Researcher: The target is a DUF2071 domain-containing protein from Actinomycetes, and the binder is a nanobody. Residue numbers simply count along each chain as shown.

Target sequence: MDHSRVAPALTGRIVAAQEWRNVAFVHWRVDPAVVAPLLPPGIAPDVEGGSSWVGLIAFELGDARIGPFPPLHRLGSFTEVNVRLYGVDRDGRRGVVFRSLEASSLPAVLAARALFSLPYVWARTAQRPHADGWEYASRRVAVPSASGARFRLAVDVDSDTTVDDELSRFLTARWGLYQSRFGRTRWLPNTHEPWILHPARVTGLYDELCAAAGLPGVSDRPPDSVLFSPGVTASFARGGIVRRS

Starting nanobody sequence: QVQLQESGGGLVQAGGSLRLSCAASGNIGRRIGAGWYRQAPGKERELVASITYDGTTKYADSVKGRFTISRDNAKNTVYLQMNSLKPEDTAVYYCAARFWELTGDGLFDSDTYDYWGQGTQVTVSS

Predicted structure:
């Protein structure tokens, strides 16, 4: 119900940091029953307005730093596209569950999979200015046994207007993510400054990522919410195991 | 391939109503927009109404206030509700859809394709 635009204080060791720039948030309502089997153990679908939600989020990820290692520079900067769901745990934390994240930096893909168990997929990705907004694209690196899933999004942004309502907070003010490994779910808290959000509209969409993530047909209709942000600087802290009920 | 099938045409008296339907099948999740066009005998085909992917509508001046374009996403169908019909509305009505197809190897390589239905006759008698 109450979603704060301001992150709670992080209490753990910082384990990663990155910039998120030119962020397109594209969302569809979905029956919570469709989302439930896609969530890790101990996580229930999060609901707003009687629905759960599927997000397609596209942005430039920049200046990634992981653990005590030096910044990755060019290898830590790429366009990302992700499919995400929204969950709540028994302690009332409300976070993101990623179904897939497309990234062009293979070192970043491998590091995120190894250190954070995030479902990164190696893909060609890019973004470019387009009219009053941005275009984003990705294509998974195909292997002999699978075809590469493709994505292309064009958005126009109303940068003269800002958005700050209950739904926009529900969809974007998420202060952690859940990841699962060996049947155990972990909470990975994050922090960043409050989003500056603008209304946006999708002028074109070609999406194979939702279907690849187990959500066929979701993106075949107009989105129920489209938002844009110039971006934030995000940090992630060490978290803990999600308690089973 | 995309296939468009119109229905709902026919003969109607002036002042009456008709609802045209355009059902799309095939690879329809890539639609940029859709519209209805009409062509009367001896005249050029003209736009009647259009609806974009985000739901923005446009209408020809001659039909504003009388015609309404809408979409049912669950049925992949676009409708044209035609009220207060006049004899000058007599024409073959065509459904058109514009699609964004990703072709080629470049990330931003694509074509915009327009697909057309076969047309449905609307005849308004005085």
């Amino acid at each position: 119900m109450d979603h704060s635009r301001v992150a709670p204080a992080l209490t753990g060791r910082i384990v990663a940091a990155q910039e998120w720039r030119n962020v397109a948030f594209v969302h569809w309502r979905v029956d919570p029953a469709v989302v439930a089997p896609l969530l890790p153990p101990g996580i229930a679908p999060d609901v707003e307005g009687g629905s759960s939600w599927v997000g397609l989020i596209a942005f430039e990820l920049g200046d990634a730093r992981i653990g005590p290692f030096p910044p990755l520079h060019r290898l830590g900067s790429f366009t990302e596209v992700n499919v995400r769901l929204y969950g709540v745990d028994r302690d009332g934390r409300r976070g993101v569950v990623f179904r897939s994240l497309e990234a062009s930096s293979l070192p970043a893909v491998l590091a995120a999979r190894a250190l954070f168990s995030l479902p990164y997929v190696w893909a060609r990705t890019a973004q470019r200015p387009h009219a009053d907004g941005w275009e984003y694209a990705s294509r998974r690196v195909a292997v002999p046994s699978a075809s590469g899933a493709r994505f292309r999004l064009a958005v126009d942004v109303d940068s003269d207007t800002t958005v700050d309502d209950e739904l926009s907070r529900f969809l974007t003010a998420r202060w952690g993510l859940y990841q699962s490994r060996f049947g155990r779910t972990r909470w990975l808290p994050n922090t960043h400054e409050p989003w500056i959000l603008h209304p946006a509209r999708v002028t074109g969409l070609y999406d194979e990522l939702c279907a690849a993530a187990g959500l066929p047909g979701v993106s075949d209709r107009p989105p129920d919410s489209v938002l844009f942000s110039p971006g934030v600087t995000a940090s992630f802290a060490r978290g803990g195991i999600v308690r089973r009920s | 391939q995309v296939q468009l099938q119109e229905s709902g045409g026919g003969l109607v008296q002036a002042g009456g109503s008709l609802r045209l339907s355009c059902a799309a099948s095939g690879n329809i999740g890539r639609r940029i927009g859709a519209g209805w066009y009409r062509q009367a005998p001896g005249k050029e085909r003209e736009l009647v109404a259009s609806i974009t992917y985000d739901g923005t509508t446009k209408y020809a001046d001659s039909v504003k206030g009388r015609f309404t374009i809408s979409r049912d996403n669950a049925k992949n169908t676009v409708y044209l509700q035609m009220n207060s019909l006049k004899p000058e509305d007599t024409a073959v009505y065509y459904c058109a859809a514009r699609f964004w197809e990703l072709t080629g190897d470049g990330l931003f390589d694509s074509d915009t394709y327009d697909y057309w239905g076969q047309g449905t006759q609307v005849t308004v008698s005085s």

Every structure and every binding outcome discussed here is computed by a prediction model; none has been measured at the bench.

Researcher: The first variant carries L107->W, in CDR3. What does the leucine do, and what happens when it becomes tryptophan?

Modeller: In the starting design, the binder's L107 sits against R124, T125, A126, S138 and R139 of the target. The variant comes out behind in the prediction, so the starting design remains the reference. W107 has no reliably modelled position, so its contacts can't be read. Tryptophan is much bulkier than leucine, and this spot may not have room for it.

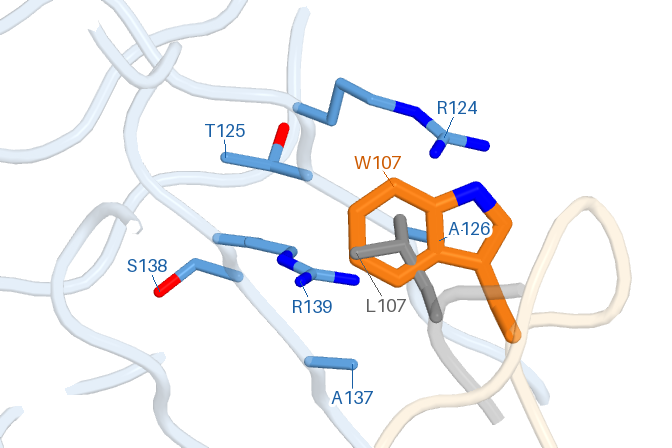
Close-up of L107->W, with the old side chain in gray, the new one in orange and the target's residues, including R124, A126 and R139, in blue. These views use one predicted model apiece and draw its polar contacts as dashes; only those that persist from model to model count as bonds in the text.

Researcher: Next is S110->W, near the end of CDR3. That trades a small polar side chain for a large aromatic one.

Modeller: S110 makes one hydrogen bond, to the target's R152. With tryptophan there, predicted affinity increases, and this variant becomes the reference. W110 gives up the hydrogen bond but lies against R152 and Y206. Elsewhere, the binder's Y53 and N73 let go of P222, and L102 lets go of R152. The likely gain is broad aromatic contact with an arginine and a tyrosine, enough to outweigh those losses.

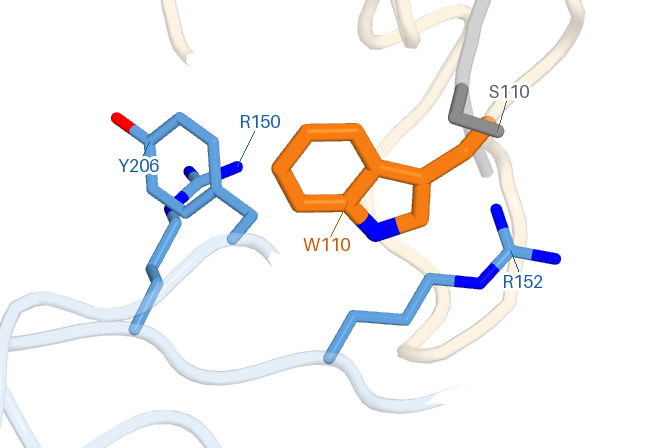
Close-up of S110->W beside the target's R150, R152 and Y206.

Researcher: Staying in CDR3, the next replacement is F108->W, one aromatic for a larger one. What is F108 touching?

Modeller: A good deal: A126, Q127, R128, E135, Y136 and A137 of the target. The variant comes out ahead in the prediction and is the new reference. W108 covers the same six residues, and the backbone of the binder's D105 gains a hydrogen bond to R139. Tryptophan's larger aromatic surface probably fills this patch more fully.

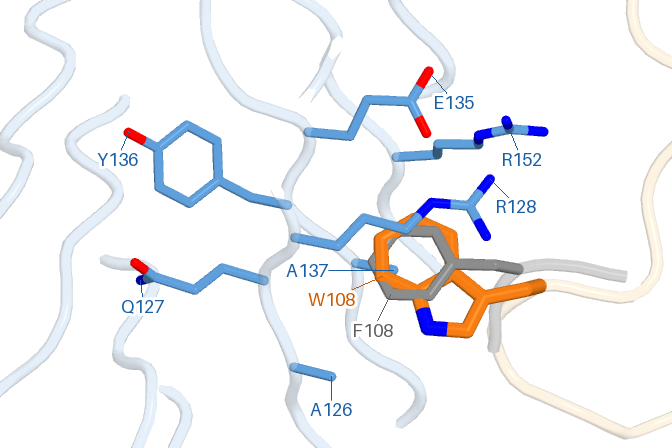
Close-up of F108->W among the target's A126, Q127, R128, E135, Y136, A137 and R152.

Researcher: Now CDR1, with R30->S. A long, positively charged side chain becomes a short, neutral one.

Modeller: In the reference, R30 rests on the target's Y206. Predicted affinity increases with the serine, so the reference now carries S30. The smaller residue still touches Y206. One plausible reason is charge: this face of the target is rich in arginines, and a binder arginine adds more positive charge to it.

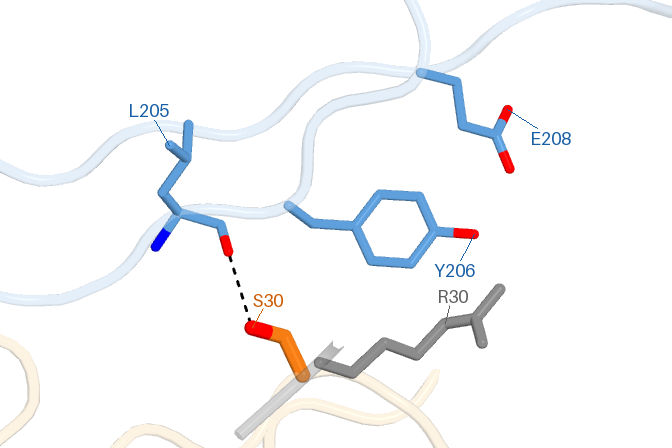
Close-up of R30->S near the target's L205, Y206 and E208.

Researcher: In CDR2, Y53->W is another swap of one aromatic for a larger one. Does it behave like position 108?

Modeller: Y53 packs along V202, T203, G204 and L205 of the target. Here the variant comes out behind in the prediction, and the reference keeps its tyrosine. W53 holds on to V202 and L205, loses T203 and G204, and picks up R221 and P223. The bulkier ring seems to suit this stretch less well, even though it finds new neighbors.

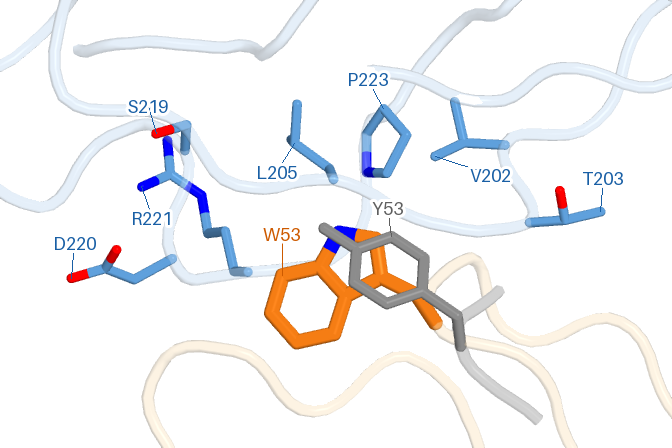
Close-up of Y53->W around the target's V202, T203, L205, S219, D220, R221 and P223.

Researcher: Right beside it is D54->N. The size hardly changes, but the negative charge goes.

Modeller: D54 packs against the target's R201 and forms a salt bridge with it. Without the charge, the variant falls far behind in the prediction, and the reference is unchanged. N54 still lies on R201, adds V202, and its side chain hydrogen-bonds to V202's backbone. Y53's side chain also gains hydrogen bonds to the backbones of S219 and R221, though it loses T203. None of that makes up the difference, which suggests that the charge pairing with R201 matters most here.

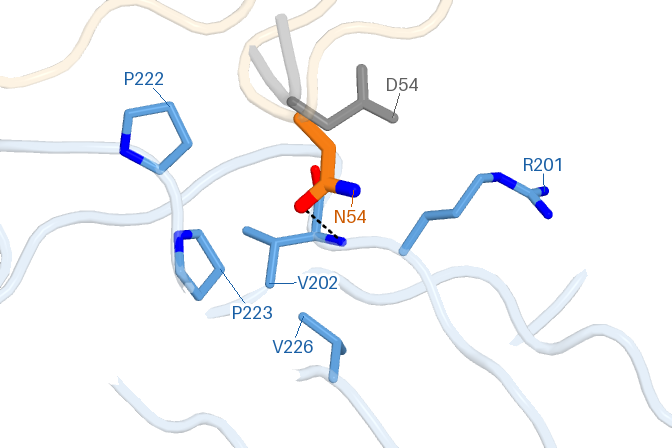
Close-up of D54->N beside the target's R201, V202, P222, P223 and V226.

Researcher: The next variant pairs I28->T in CDR1 with Y53->W in CDR2. Could the partner change the picture for the tryptophan?

Modeller: I28 has no steady contact with the target, while Y53 has the four contacts already described. The pair comes out behind in the prediction, so neither replacement is kept. T28 stays clear of the target too. W53 touches V202, L205, R221, P222 and P223, but D54 loses its salt bridge with R201. That loss probably hurts, although the pair can't show how much each replacement contributes.

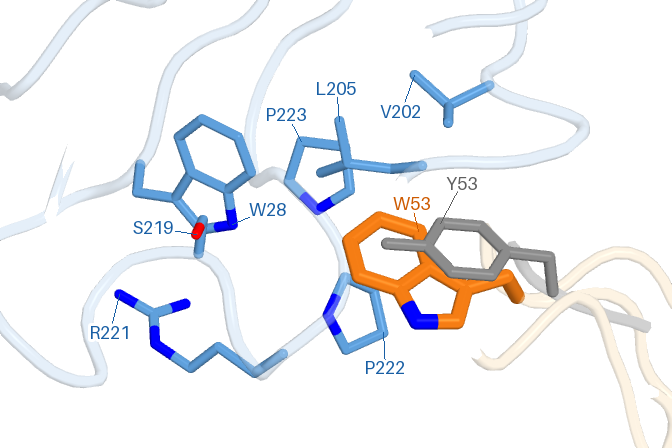
Close-up of Y53->W, from the variant that also carries I28->T, near the target's W28, V202, L205, S219, R221, P222 and P223.

Researcher: I28->T returns, this time with T56->I in CDR2.

Modeller: Neither I28 nor T56 has a steady contact with the target. Even so, predicted affinity increases, and both replacements join the reference. T28 still touches nothing steadily, and I56 only grazes R201. The contacts don't explain the gain, and nothing here separates the two replacements.

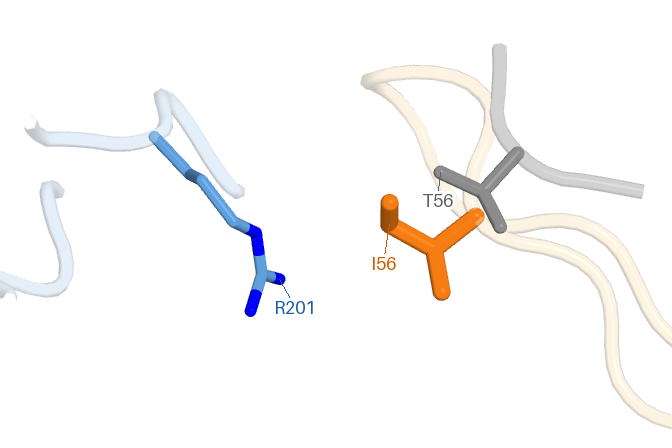
Close-up of T56->I, from the variant that also carries I28->T, beside the target's R201.

Researcher: What about W108->F, which restores the original phenylalanine in a binder that has changed around it?

Modeller: W108 lies on A126, Q127, R128, E135, Y136 and A137. The variant comes out behind in the prediction, and the tryptophan stays. F108 reaches the same six residues, and D54 and the framework's R71 gain packing on V202 and P222. However, D105's backbone loses its hydrogen bond to R139. This mirrors the earlier swap: the larger aromatic again looks like the better filler.

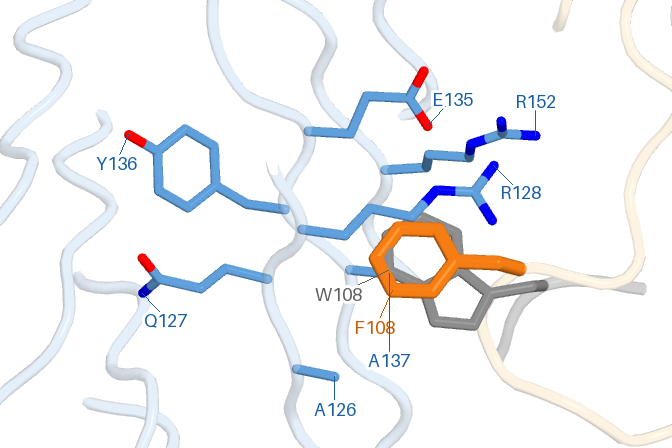
Close-up of W108->F among the target's A126, Q127, R128, E135, Y136, A137 and R152.

Researcher: In CDR1, I32->L only rearranges a greasy side chain.

Modeller: I32 packs on the target's G204. The variant is level with the reference in the prediction, so the reference is left alone. L32 makes only light contact with T203 and G204. The two side chains are similar in size and equally nonpolar, which fits the flat result.

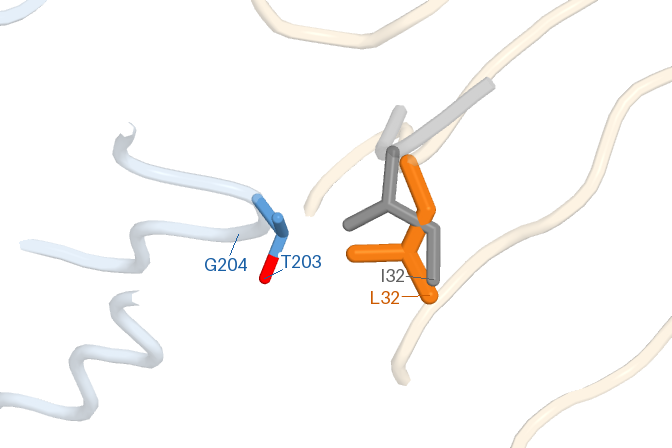
Close-up of I32->L near the target's T203 and G204.

Researcher: G104->A, in CDR3, adds a single methyl group. Is that small enough to pass?

Modeller: G104's backbone hydrogen-bonds to the target's R150. The variant drops far behind in the prediction, and the glycine is retained. A104 has no steady target contact, so that hydrogen bond is gone. Y53 also loses P222 and L107 loses R139, while W108 gains R152. Even a methyl group may be too much for the loop at this point.

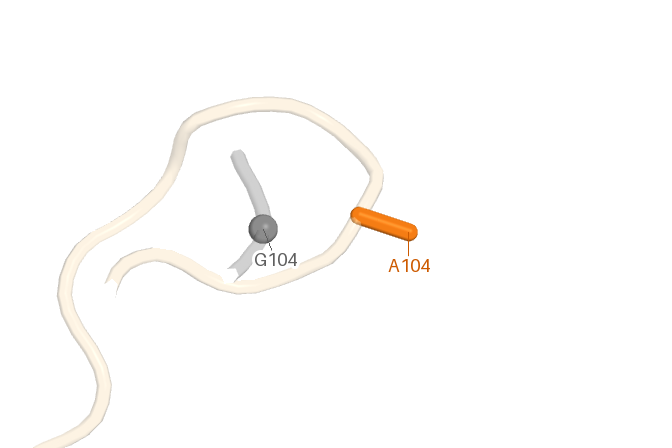
Close-up of G104->A, where no target residue is near enough to be drawn.

Researcher: Next, I32->L is combined with Y53->W.

Modeller: I32 packs on G204, and in the current reference Y53 covers V202, T203, L205, P222 and P223. Together the replacements come out behind in the prediction, and neither is adopted. L32 brushes T203 and G204; W53 keeps most of the tyrosine's contacts but swaps T203 for R221. Since I32->L alone is level, the tryptophan is the likelier problem, as in the earlier variants that carry it.

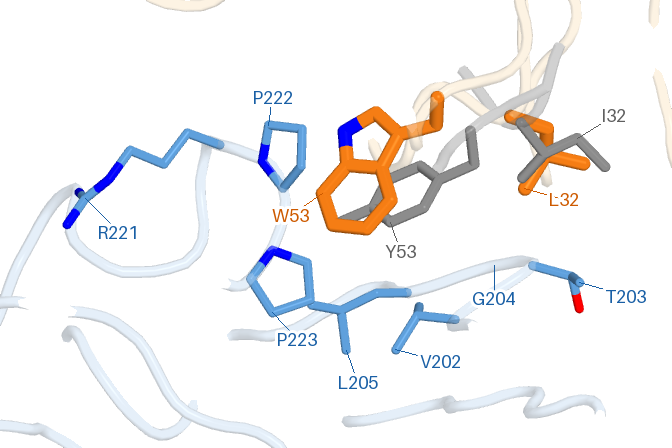
Close-up of I32->L and Y53->W around the target's V202, T203, G204, L205, R221, P222 and P223.

Researcher: Back in CDR3, G106->Q puts a long polar side chain where there was none.

Modeller: G106 makes only slight contact with the target's R124 and R150. Predicted affinity is essentially unchanged, so the glycine stays in the reference. Q106 touches the same two residues just as lightly, while L107 loses R139. An uncharged polar side chain seems to be tolerated here without adding much.

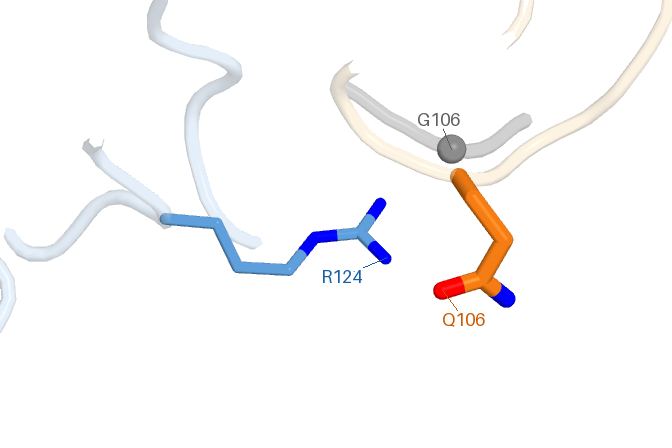
Close-up of G106->Q near the target's R124.

Researcher: The same glycine changes again, as G106->R, now together with W108->I.

Modeller: G106 has those two light contacts, and W108 its six-residue patch. The pair comes out behind in the prediction and isn't carried forward. R106 only skims R139, and I108 keeps just A126 and A137. Among other shifts, W100 gains L153 and Y206, but D105's backbone loses its hydrogen bond to R124. Isoleucine's smaller surface may be part of the reason, as may a new positive charge among arginines; the pair doesn't separate them.

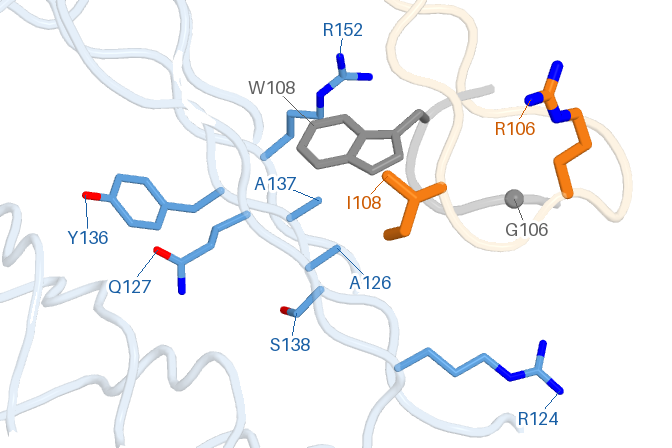
Close-up of G106->R and W108->I near the target's R124, A126, Q127, Y136, A137, S138 and R152.

Researcher: Another CDR3 pair: W100->E and L107->Q. Both turn nonpolar side chains into polar ones.

Modeller: W100 packs on R152, A154, G204 and L205, while L107 covers R124, T125, A126, A137, S138 and R139. The variant lands far behind in the prediction, and both original residues stay. Neither new side chain has a dependable modelled position. Losing two nonpolar anchors at once is the likely cause, though their shares can't be told apart.

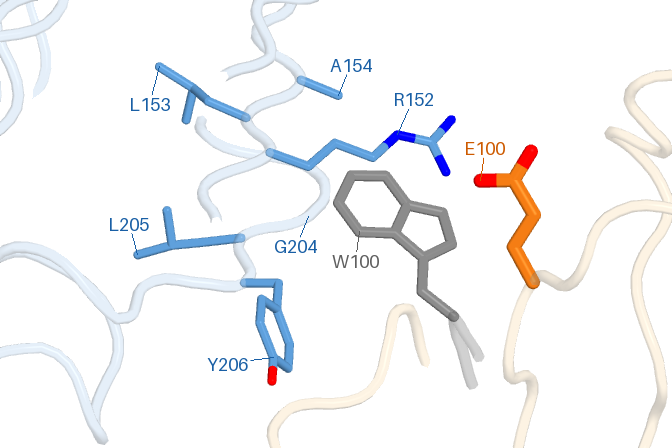
Close-up of W100->E, with the variant laid onto the earlier design's pose, near the target's R152, L153, A154, G204, L205 and Y206.

Researcher: And W108->L, which keeps the position nonpolar but removes the aromatic ring?

Modeller: W108 still has its contacts from A126 to A137. This variant finishes level with the reference in the prediction, so the tryptophan stays. The binder shifts its pose: L108 touches R124, T125, A126 and A137, W100 gains L153, and L102 gains Y206 and a backbone hydrogen bond to R150. In exchange, Y53 loses P222 and D54 no longer packs on R201. Leucine is nonpolar too, and the new contacts may offset those lost.

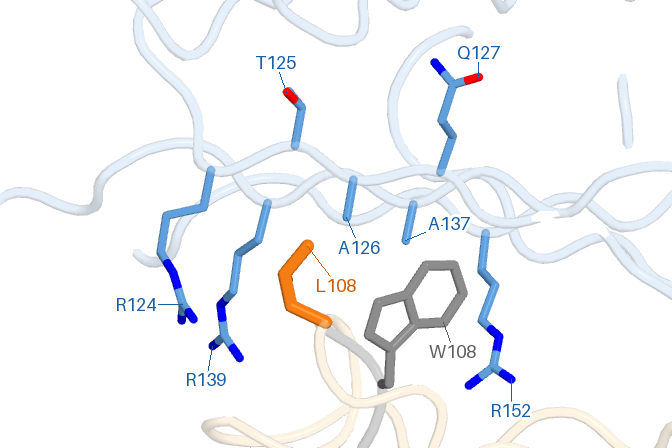
Close-up of W108->L near the target's R124, T125, A126, Q127, A137, R139 and R152.

Researcher: Which design stands at the end?

Modeller: The one carrying I28->T, R30->S, T56->I, F108->W and S110->W. Its predicted affinity is far above the starting design's, and its modelled interface is held with moderate confidence.

Final nanobody sequence: QVQLQESGGGLVQAGGSLRLSCAASGNTGSRIGAGWYRQAPGKERELVASITYDGITKYADSVKGRFTISRDNAKNTVYLQMNSLKPEDTAVYYCAARFWELTGDGLWDWDTYDYWGQGTQVTVSS

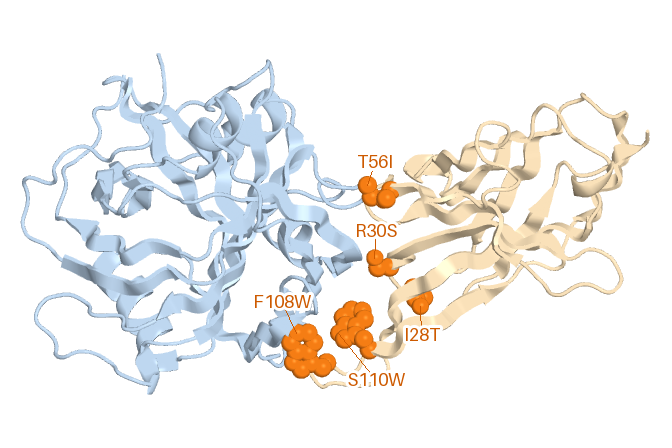
The whole final complex, with the target in pale blue, the binder in pale orange and the side chains that differ from the start as orange spheres.

Researcher: So what does this target want from a binder?

Modeller: The predictions favor a nonpolar CDR3 set among negative charges that answer the target's arginines. At 108, a broad aromatic is favored: tryptophan beats phenylalanine both times they are compared, though leucine can match it in a shifted pose. At 110, tryptophan against R152 and Y206 is preferred to serine. L107 is best left as leucine, since tryptophan is predicted to be worse, and glutamine fails alongside W100->E. That same pair hints that W100 should stay nonpolar, without proving it.

In CDR2, keep D54's negative charge for R201, and keep tyrosine at 53, because every variant with tryptophan there falls behind. D105 is never varied, but in the final model it pairs with R139 and R150, so its charge looks worth keeping. G104 should stay glycine. G106 tolerates glutamine, while arginine there is in doubt because it is tried only with W108->I. In CDR1, a small neutral residue at 30 is favored over arginine, and position 32 accepts isoleucine or leucine. I28->T and T56->I help as a pair, for reasons the contacts leave open. Above all, the predictions advise against losing the charge at 54 or crowding the glycine at 104.